What a nucleotidyltransferase domain asks of a nanobody

The target is a bacterial nucleotidyltransferase domain-containing protein, shown here as what may be a single domain; proteins of this family transfer nucleotides onto other molecules. The binder is a nanobody, a single antibody domain that reaches its target mainly through three loops, CDR1, CDR2 and CDR3. Both chains are numbered sequentially from their first residue, so the numbers may differ from standard antibody schemes.

Target sequence: MNSWMQRLVDGARKILPEGYGLYLFGSRAAGGGADSDYDLGVDGPVPLPAGVMTRLEEMGDALPTLAKLDWVDLRRVQAGFREACLRGAVRLG
Starting binder sequence: QVQLQESGGGLVQPGGSLRLSCAASGSVSLIKFRGWYRQPPGKQREWVATINRGGVTFYADSVKGRFAISRDNAKNTVYLQMNDLKPEDTAVYYCNALGSGSQSWGQGTQVTVSS

Predicted structure:
Amino acid sequence: MNSWMQRLVDGARKILPEGYGLYLFGSRAAGGGADSDYDLGVDGPVPLPAGVMTRLEEMGDALPTLAKLDWVDLRRVQAGFREACLRGAVRLG
Amino acid sequence: QVQLQESGGGLVQPGGSLRLSCAASGSVSLIKFRGWYRQPPGKQREWVATINRGGVTFYADSVKGRFAISRDNAKNTVYLQMNDLKPEDTAVYYCNALGSGSQSWGQGTQVTVSS
């Protein structure tokens, strides 16, 4: 795990409520090339409380990287899509 | 503030093909995921396919190998190519756009697979 990704995980743990996991899915989880976006899923027992996704996005934007980070609350998408995202995901924290 | 418009639905025989289109307008730069969902008669809406900003695709098991999602960024349009259609694919198909904290839905287009 590279240094800015460790900062991402550490920052997310401070922001996410208990019981939420952070996942990398999409092409980066499958070993995609350096130009691929990072699809970041958060998954917990219920949808994230108001404002939490904004805090995650602001934290990610402050990281020392040019990588594009696309956040998704997996409890706000239909269950079939959530399951597909998680099937190939790497848990980060 | 994303508006979505589906087109391309219709009546087709089993084994046939259709291509659905979903044009997006408004705040399209905020869209992170584009997808297709369907609602069969008397059943709940179910996920079909999704494409992310980088072109990575995801499919429900029931359509994998028969359906292909794609996009044309110049037209802000996403397509669903449906091949080898079966009666159980009969549904209203909805396109969806997922951004940060928001979702937008089209009004739906009817697909009927019947002999």

Every structure here is a model, and every statement about binding is a forecast computed from such models, not a laboratory measurement.

How does the starting design sit? Its CDR1 and CDR2 cover a greasy patch of the target built around Phe25, Val72 and Phe81, ringed by the acidic residues Asp37, Asp39, Glu57 and Asp70. Binder Phe33 and Phe58 rest on the greasy part, while binder Lys32 and Arg53 form salt bridges with the acids. CDR3 adds hydrogen bonds from binder Ser100 to target Glu57 and from binder Gln103 to the backbone of target Arg76. From the framework, binder Tyr37 and Trp47 add packing, and binder Asp61 pairs with target Arg87. Each round below edits the parent sequence, meaning the best design so far.

1. Start in CDR2 with Thr50Glu. Binder Thr50 is a small polar residue resting against target Phe81. Does the Thr50Glu variant bind the target more tightly than the parent sequence does? No, it is predicted to bind about as tightly, so the parent sequence stays as it is. Glu50 still rests on Phe81, and nearby binder Lys32 gains a hydrogen bond to the backbone of target Trp71. Probably the swap costs little because the contact with Phe81 survives and the residue stays polar.

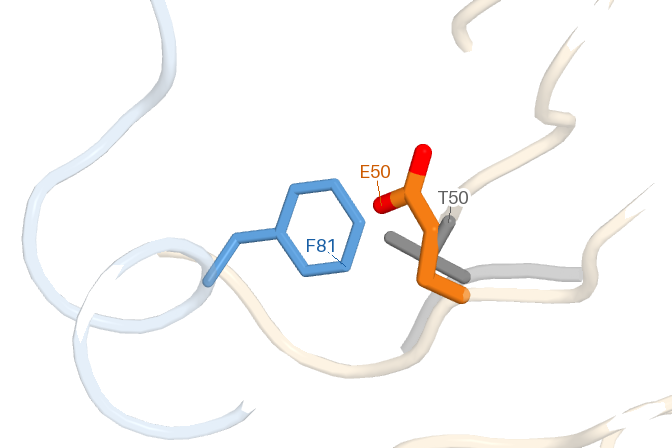
Thr50Glu beside target Phe81, with the old side chain in gray, the new one in orange and the target residue in blue. These views use one predicted model apiece and draw its polar contacts as dashes; the text follows the consensus of the predictions, so the two can differ.

2. Now take three edits together: Lys32His/Phe33Asn in CDR1 and Ser100Asn in CDR3. Lys32 has its salt bridge with target Glu57 and lies against Asp70; Phe33 covers Phe25, Asp39, Val72 and Phe81; Ser100 hydrogen-bonds to Glu57. How would binding to the target shift if the binder took on all three? It would likely weaken, and by a large margin, so the parent sequence is kept. The model finds no dependable placement for the new side chains, so there are no new contacts to read. Losing the large greasy surface of Phe33 may matter, but the three edits cannot be separated.

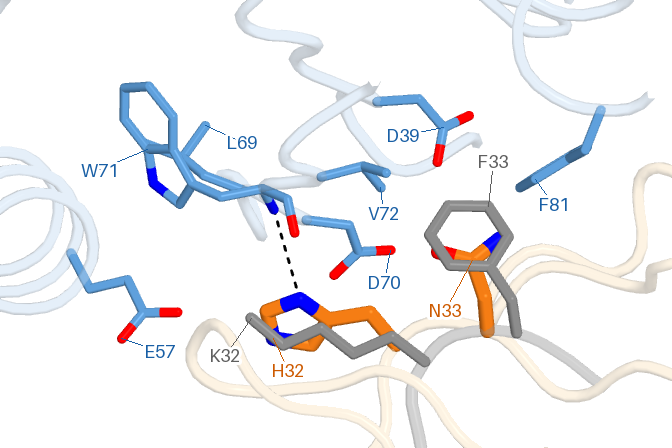
Lys32His and Phe33Asn near target Asp39, Glu57, Asp70, Val72 and Phe81.

3. Return to position 50, this time with Thr50Val alone. Valine is close to threonine in size but lacks its hydroxyl group, and the residue it replaces touches target Phe81. Relative to the parent sequence, is this variant a tighter or a looser binder? Looser, according to the prediction, and the parent sequence stays. Yet Val50 still packs against Phe81, so the listed contacts do not explain the drop. Since glutamate held level here, one tentative reading is that this spot favors some polarity.

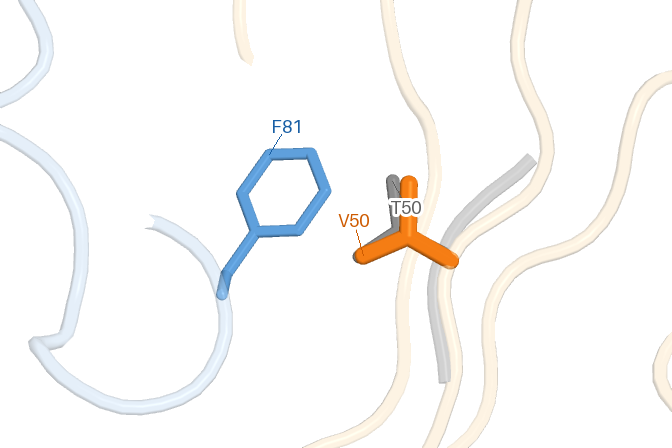
Thr50Val beside target Phe81.

4. What if the loops become greasier in three places at once, with Thr50Ile/Ser100Val/Gln103Met? Thr50 touches target Phe81, Ser100 hydrogen-bonds to Glu57, and Gln103 hydrogen-bonds to the backbone of Arg76. Where does this variant stand relative to the parent sequence in binding the target? Well behind it, by prediction, so the edits are dropped. No reliable arrangement emerges for the new residues. Valine and methionine side chains cannot replace the two hydrogen bonds, which is a plausible part of the loss, though the bundle hides each edit's share.

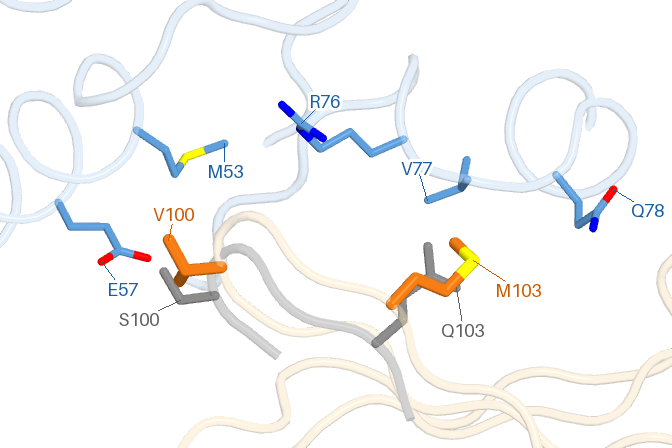
Ser100Val and Gln103Met near target Met53, Glu57 and Arg76.

5. Consider Lys32Ala on its own. It removes a long, positively charged side chain that has a salt bridge with target Glu57 and lies against Asp70. Would this edit hurt the binder's grip on the target? No, it is predicted to improve it, and Lys32Ala joins the parent sequence. Ala32 still packs on Asp70, but the salt bridge is gone, and so is the hydrogen bond from binder Ser100 to Glu57. The contact list alone would suggest the opposite result. Perhaps the salt bridge repaid less than it cost to strip water from the two charges.

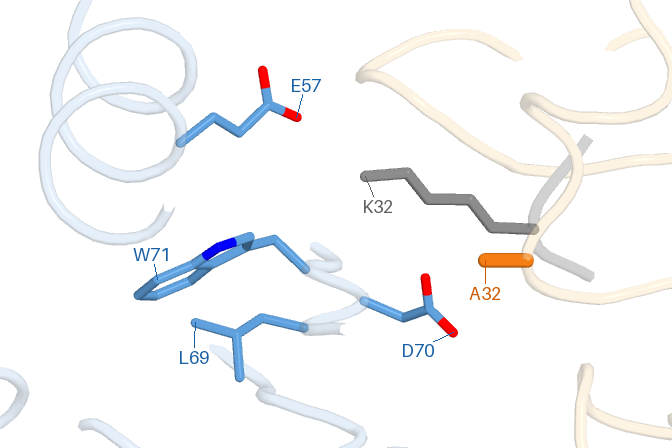
Lys32Ala near target Glu57, Asp70 and Trp71.

6. Next come three CDR2 edits, Thr50Leu/Asn52Pro/Phe58Ser. Thr50 touches target Phe81, Asn52 hydrogen-bonds to Asp39 and packs on it, and Phe58 covers Phe25 and Phe81. Assuming this variant were built, would it beat the parent sequence at binding the target? Probably not; it is expected to fall far short, and the parent sequence carries on unchanged. The new side chains have no trustworthy modelled position. Proline's side chain cannot hydrogen-bond to Asp39, and serine offers little greasy surface, so either change could contribute.

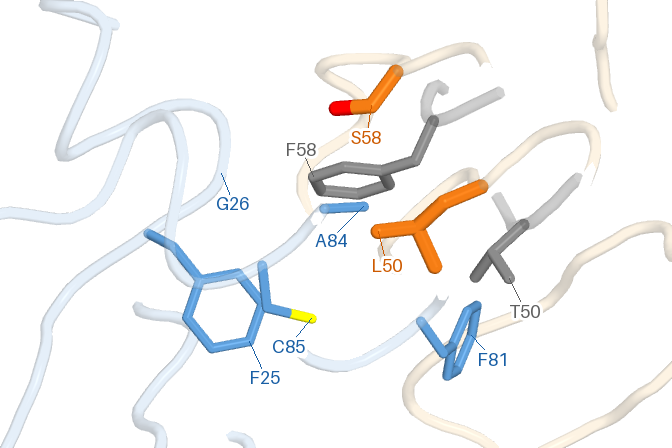
Thr50Leu and Phe58Ser near target Phe25, Phe81 and Ala84.

7. Try Thr50Val/Asn52Arg in CDR2 with Leu98Ile in CDR3. The old residues touch Phe81 (Thr50), hydrogen-bond to and pack on Asp39 (Asn52), and pack on Val72 (Leu98), all on the target. Does the triple variant bind more tightly than the parent sequence does? No, much less tightly, the prediction says, so none of the three is kept. Again the model gives no clear pose for the edited residues. Thr50Val was unfavorable by itself, but that was a smaller drop, and nothing here shows where the rest comes from.

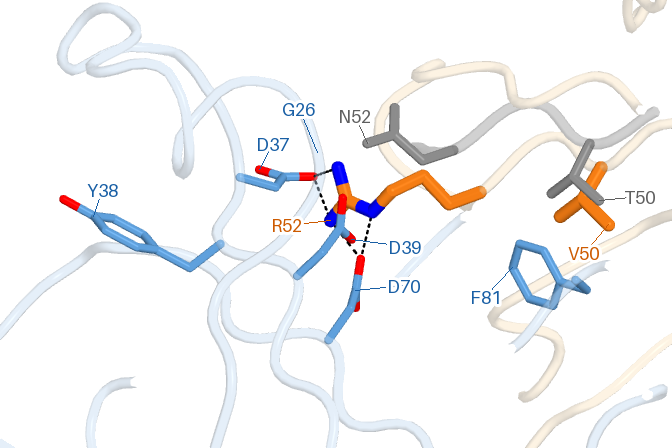
Thr50Val and Asn52Arg near target Asp37, Asp39, Asp70 and Phe81.

8. A single edit gives a cleaner test: Phe58His. Phe58, in CDR2, lies across target Phe25 and Phe81. How would binding shift if the binder took on histidine here? It would likely weaken, and severely, so phenylalanine remains. His58 makes only slight contact with target Ala84 and loses both phenylalanines. Histidine is aromatic too, but smaller and more polar, which probably suits this greasy patch poorly.

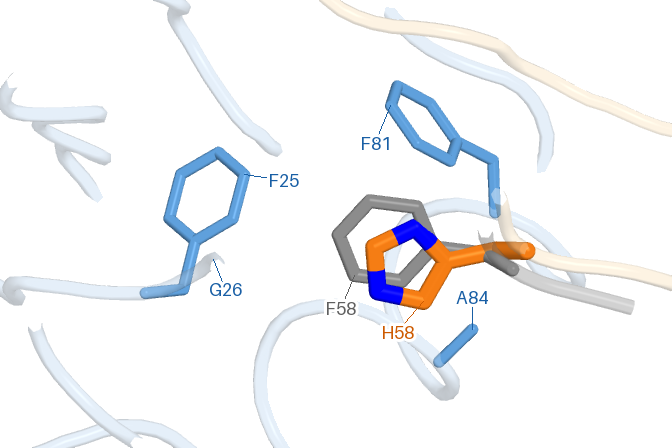
Phe58His near target Phe25, Phe81 and Ala84.

9. Suppose each of three loops takes an edit: Phe33Lys, Thr50Trp and Gly101Arg. Phe33 covers target Phe25, Asp39, Val72 and Phe81, Thr50 touches Phe81, and Gly101 only grazes Glu57. Relative to the parent sequence, is the result tighter or looser? Much looser, by prediction, and the parent sequence stands. The surprise is how busy the interface looks. Lys33 forms a salt bridge with Asp39, Trp50 packs on Phe25 and Phe81, and Arg101 pairs with Glu57 and hydrogen-bonds to Thr54. Against that, Lys33 and binder Phe58 both lose Phe81. The contacts do not settle why the design falls so far.

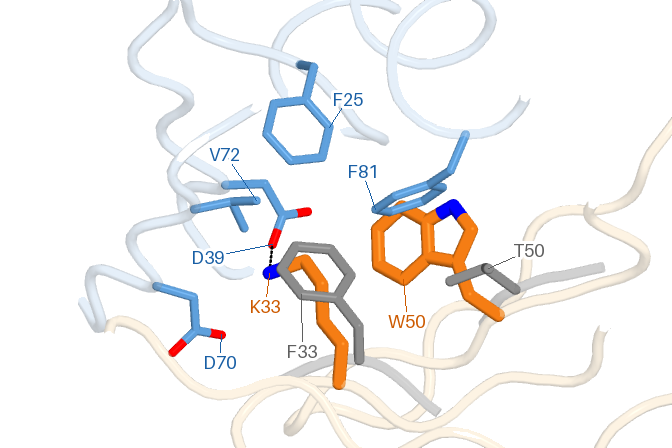
Phe33Lys and Thr50Trp near target Phe25, Asp39, Val72 and Phe81.

10. Stay in CDR2 for Thr50Met/Arg53His/Val56Gln. Thr50 touches target Phe81, Arg53 forms salt bridges with Asp37 and Asp70 while packing on Lys68, and Val56 packs on Ser27. Where does this variant stand relative to the parent sequence? Far behind, as modelled, so the edits are not carried forward. Met50 keeps Phe81, and Gln56 even gains a hydrogen bond to the backbone of Ser27, but His53 only packs on Asp37. The lost salt bridges are a likely contributor, though not an isolated one.

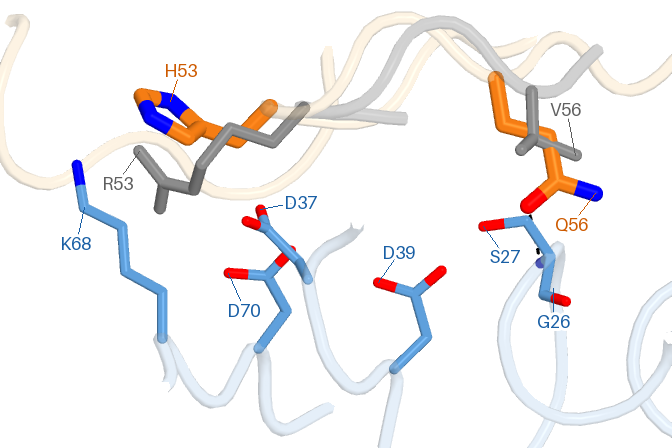
Arg53His and Val56Gln near target Ser27, Asp37, Lys68 and Asp70.

11. Arg53His returns with different partners, Thr50Trp and Leu98Phe. The parent residues are the same arginine bridging target Asp37 and Asp70, the threonine on Phe81, and a CDR3 leucine packed on Val72. Would this combination hurt the binder's grip on the target? Yes, it is predicted to weaken binding greatly, and the parent sequence is retained. No edited side chain has a dependable position. Two much larger aromatic residues may crowd the interface, but with three changes at once that is only a guess.

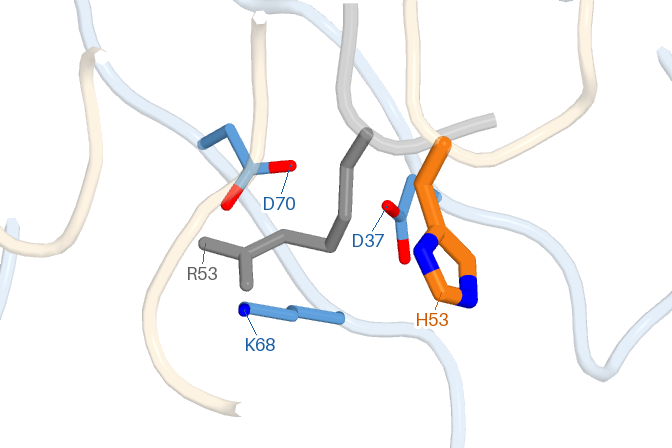
Arg53His near target Asp37, Lys68 and Asp70.

12. Now Val28Thr/Phe33Arg in CDR1 and Phe58Trp in CDR2. Val28 has no steady contact with the target; Phe33 covers Phe25, Asp39, Val72 and Phe81; Phe58 covers Phe25 and Phe81. Would this variant, if built, beat the parent sequence at binding the target? Most likely, yes, by the prediction, and all three edits enter the parent sequence. Arg33 forms a salt bridge with Asp39, hydrogen-bonds to the backbone of Asp70 and Trp71, and still packs on Val72 and Phe81. Trp58 keeps both phenylalanines and adds Gly26 and Ala84. Thr28 still touches nothing steadily. A positive charge among acids and a larger aromatic on a greasy patch both make sense, but their shares are unknown.

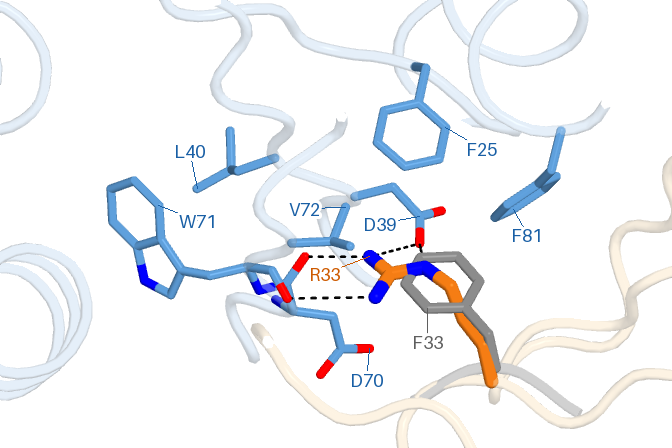
Phe33Arg near target Asp39, Asp70, Trp71, Val72 and Phe81.

13. Test two polar replacements together, Arg53Asn/Ser100Asn. Arg53 still bridges target Asp37 and Asp70. Ser100 now packs on Met53 and Trp71, hydrogen-bonds to Glu57, and makes a backbone-to-backbone hydrogen bond with Asp73. Does the double variant bind more tightly than the parent sequence does? No, far less tightly, by prediction, so both edits are left out. Asn53 has only faint contact with Asp37, Lys68 and Asp70. Asn100 packs on Glu57 and hydrogen-bonds to the backbone of Trp71, but loses Met53. Asparagine carries no charge, so it cannot restore arginine's salt bridges, one probable source of the loss.

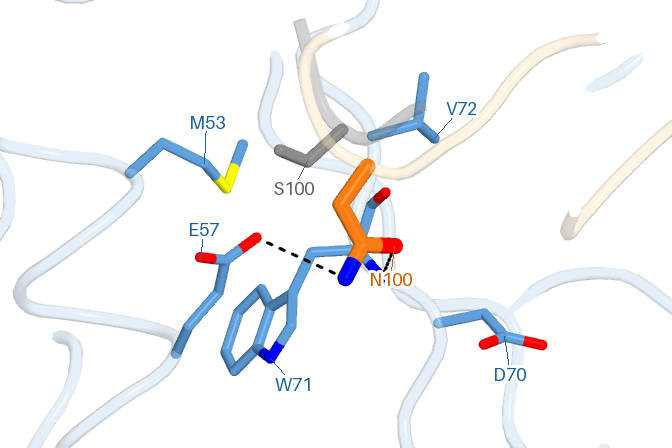
Ser100Asn near target Met53, Glu57 and Trp71.

14. What if Arg33 gives way to a greasy residue, in Arg33Met/Gly101Leu? Arg33 has its salt bridge with target Asp39, its backbone hydrogen bonds and its packing on Asp70, Val72 and Phe81; Gly101 barely meets Arg76. How would binding shift? It would probably not shift noticeably, so the parent sequence keeps Arg33 and Gly101. Met33 packs on Phe25, Asp39 and Val72, and Leu101 packs on Met53, while binder Arg53 loses its salt bridge with Asp37. New greasy contacts may be offsetting lost polar ones.

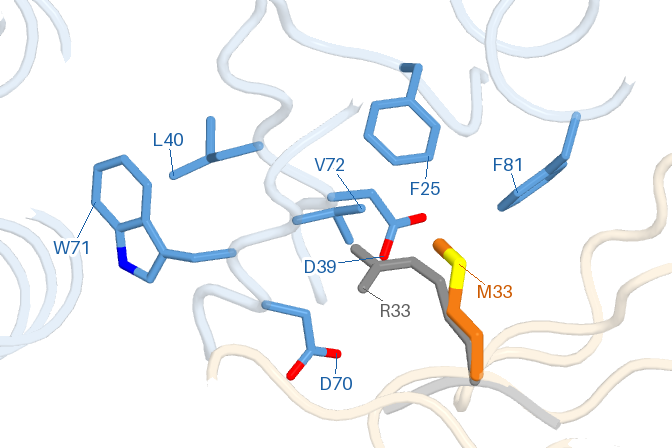
Arg33Met near target Phe25, Asp39, Asp70, Val72 and Phe81.

15. Pair a small CDR2 edit, Val56Thr, with Gly101His in CDR3. Val56 packs on target Ser27, and Gly101, having no side chain, has only a marginal contact with Arg76. Relative to the parent sequence, is the double variant tighter or looser? Tighter, the prediction says, and both edits are carried forward. Thr56 touches Gly26 and Ser27 only lightly. His101 packs on Met53, Thr54 and Glu57 and hydrogen-bonds to Glu57, although binder Ser100 loses its backbone hydrogen bond with Asp73. The new contacts point to His101 as the likelier source of the gain, but the pair is not separated.

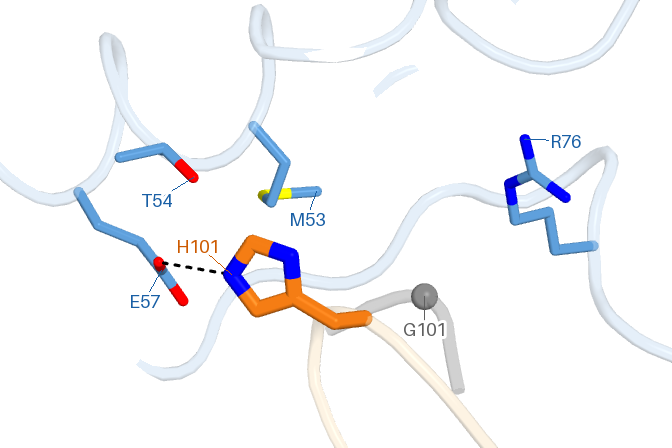
Gly101His near target Met53, Thr54 and Glu57.

16. Finally, His101Arg puts a longer, positively charged side chain where His101 packs on target Met53, Thr54 and Glu57 and hydrogen-bonds to Glu57. Where does it stand relative to the parent sequence? Level with it, as predicted, so histidine stays. Arg101 packs on Met53, hydrogen-bonds to Thr54 and forms a salt bridge with Glu57. Both side chains engage the same small group of residues, which may be why neither pulls ahead.

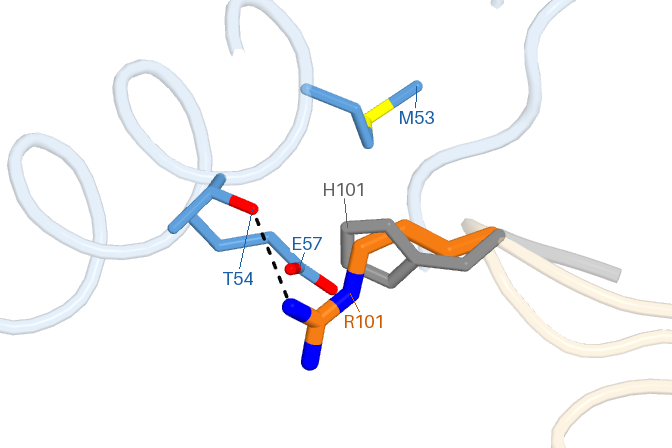
His101Arg near target Met53, Thr54 and Glu57.

The best design overall is therefore the one from round 15. It carries Val28Thr, Lys32Ala, Phe33Arg, Val56Thr, Phe58Trp and Gly101His, and is predicted to bind far more tightly than the starting design.

Final binder sequence: QVQLQESGGGLVQPGGSLRLSCAASGSTSLIARRGWYRQPPGKQREWVATINRGGTTWYADSVKGRFAISRDNAKNTVYLQMNDLKPEDTAVYYCNALGSHSQSWGQGTQVTVSS

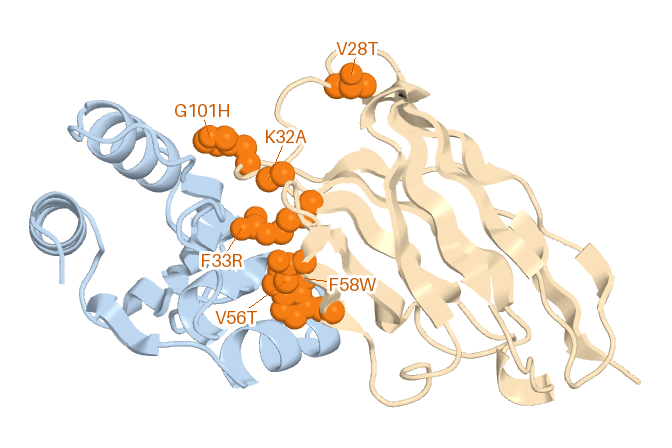
The whole final complex, with the target in pale blue, the binder in pale orange and the side chains that differ from the start as orange spheres.

What does this target want from a binder? The predictions favor a broad, greasy aromatic at position 58, over target Phe25 and Phe81. Phenylalanine serves, tryptophan arrived in an improved bundle, and histidine alone was costly. At position 33, arginine suits the mix of acidic and greasy neighbors, though methionine, paired with Leu101, came out level.

Keep Arg53 facing Asp37 and Asp70: every bundle that replaced it fell far behind, although no round tested it alone. Positive charge is not welcome everywhere near the acids, since alanine outdid lysine at position 32. At position 50, stay small or polar: threonine and glutamate were level, valine alone was weaker, and larger greasy residues appeared only in failing bundles.

In CDR3, position 101 favors a side chain that reaches Met53, Thr54 and Glu57, with histidine and arginine equally good in the final setting. Asn52, Leu98, Ser100 and Gln103 are best left alone, with the caution that their replacements were only ever tried alongside other edits. The framework contacts from Tyr37, Trp47 and Asp61 were never varied, so their importance remains an open question. Above all, a longer list of contacts does not guarantee a better prediction, as rounds 5 and 9 show from opposite sides.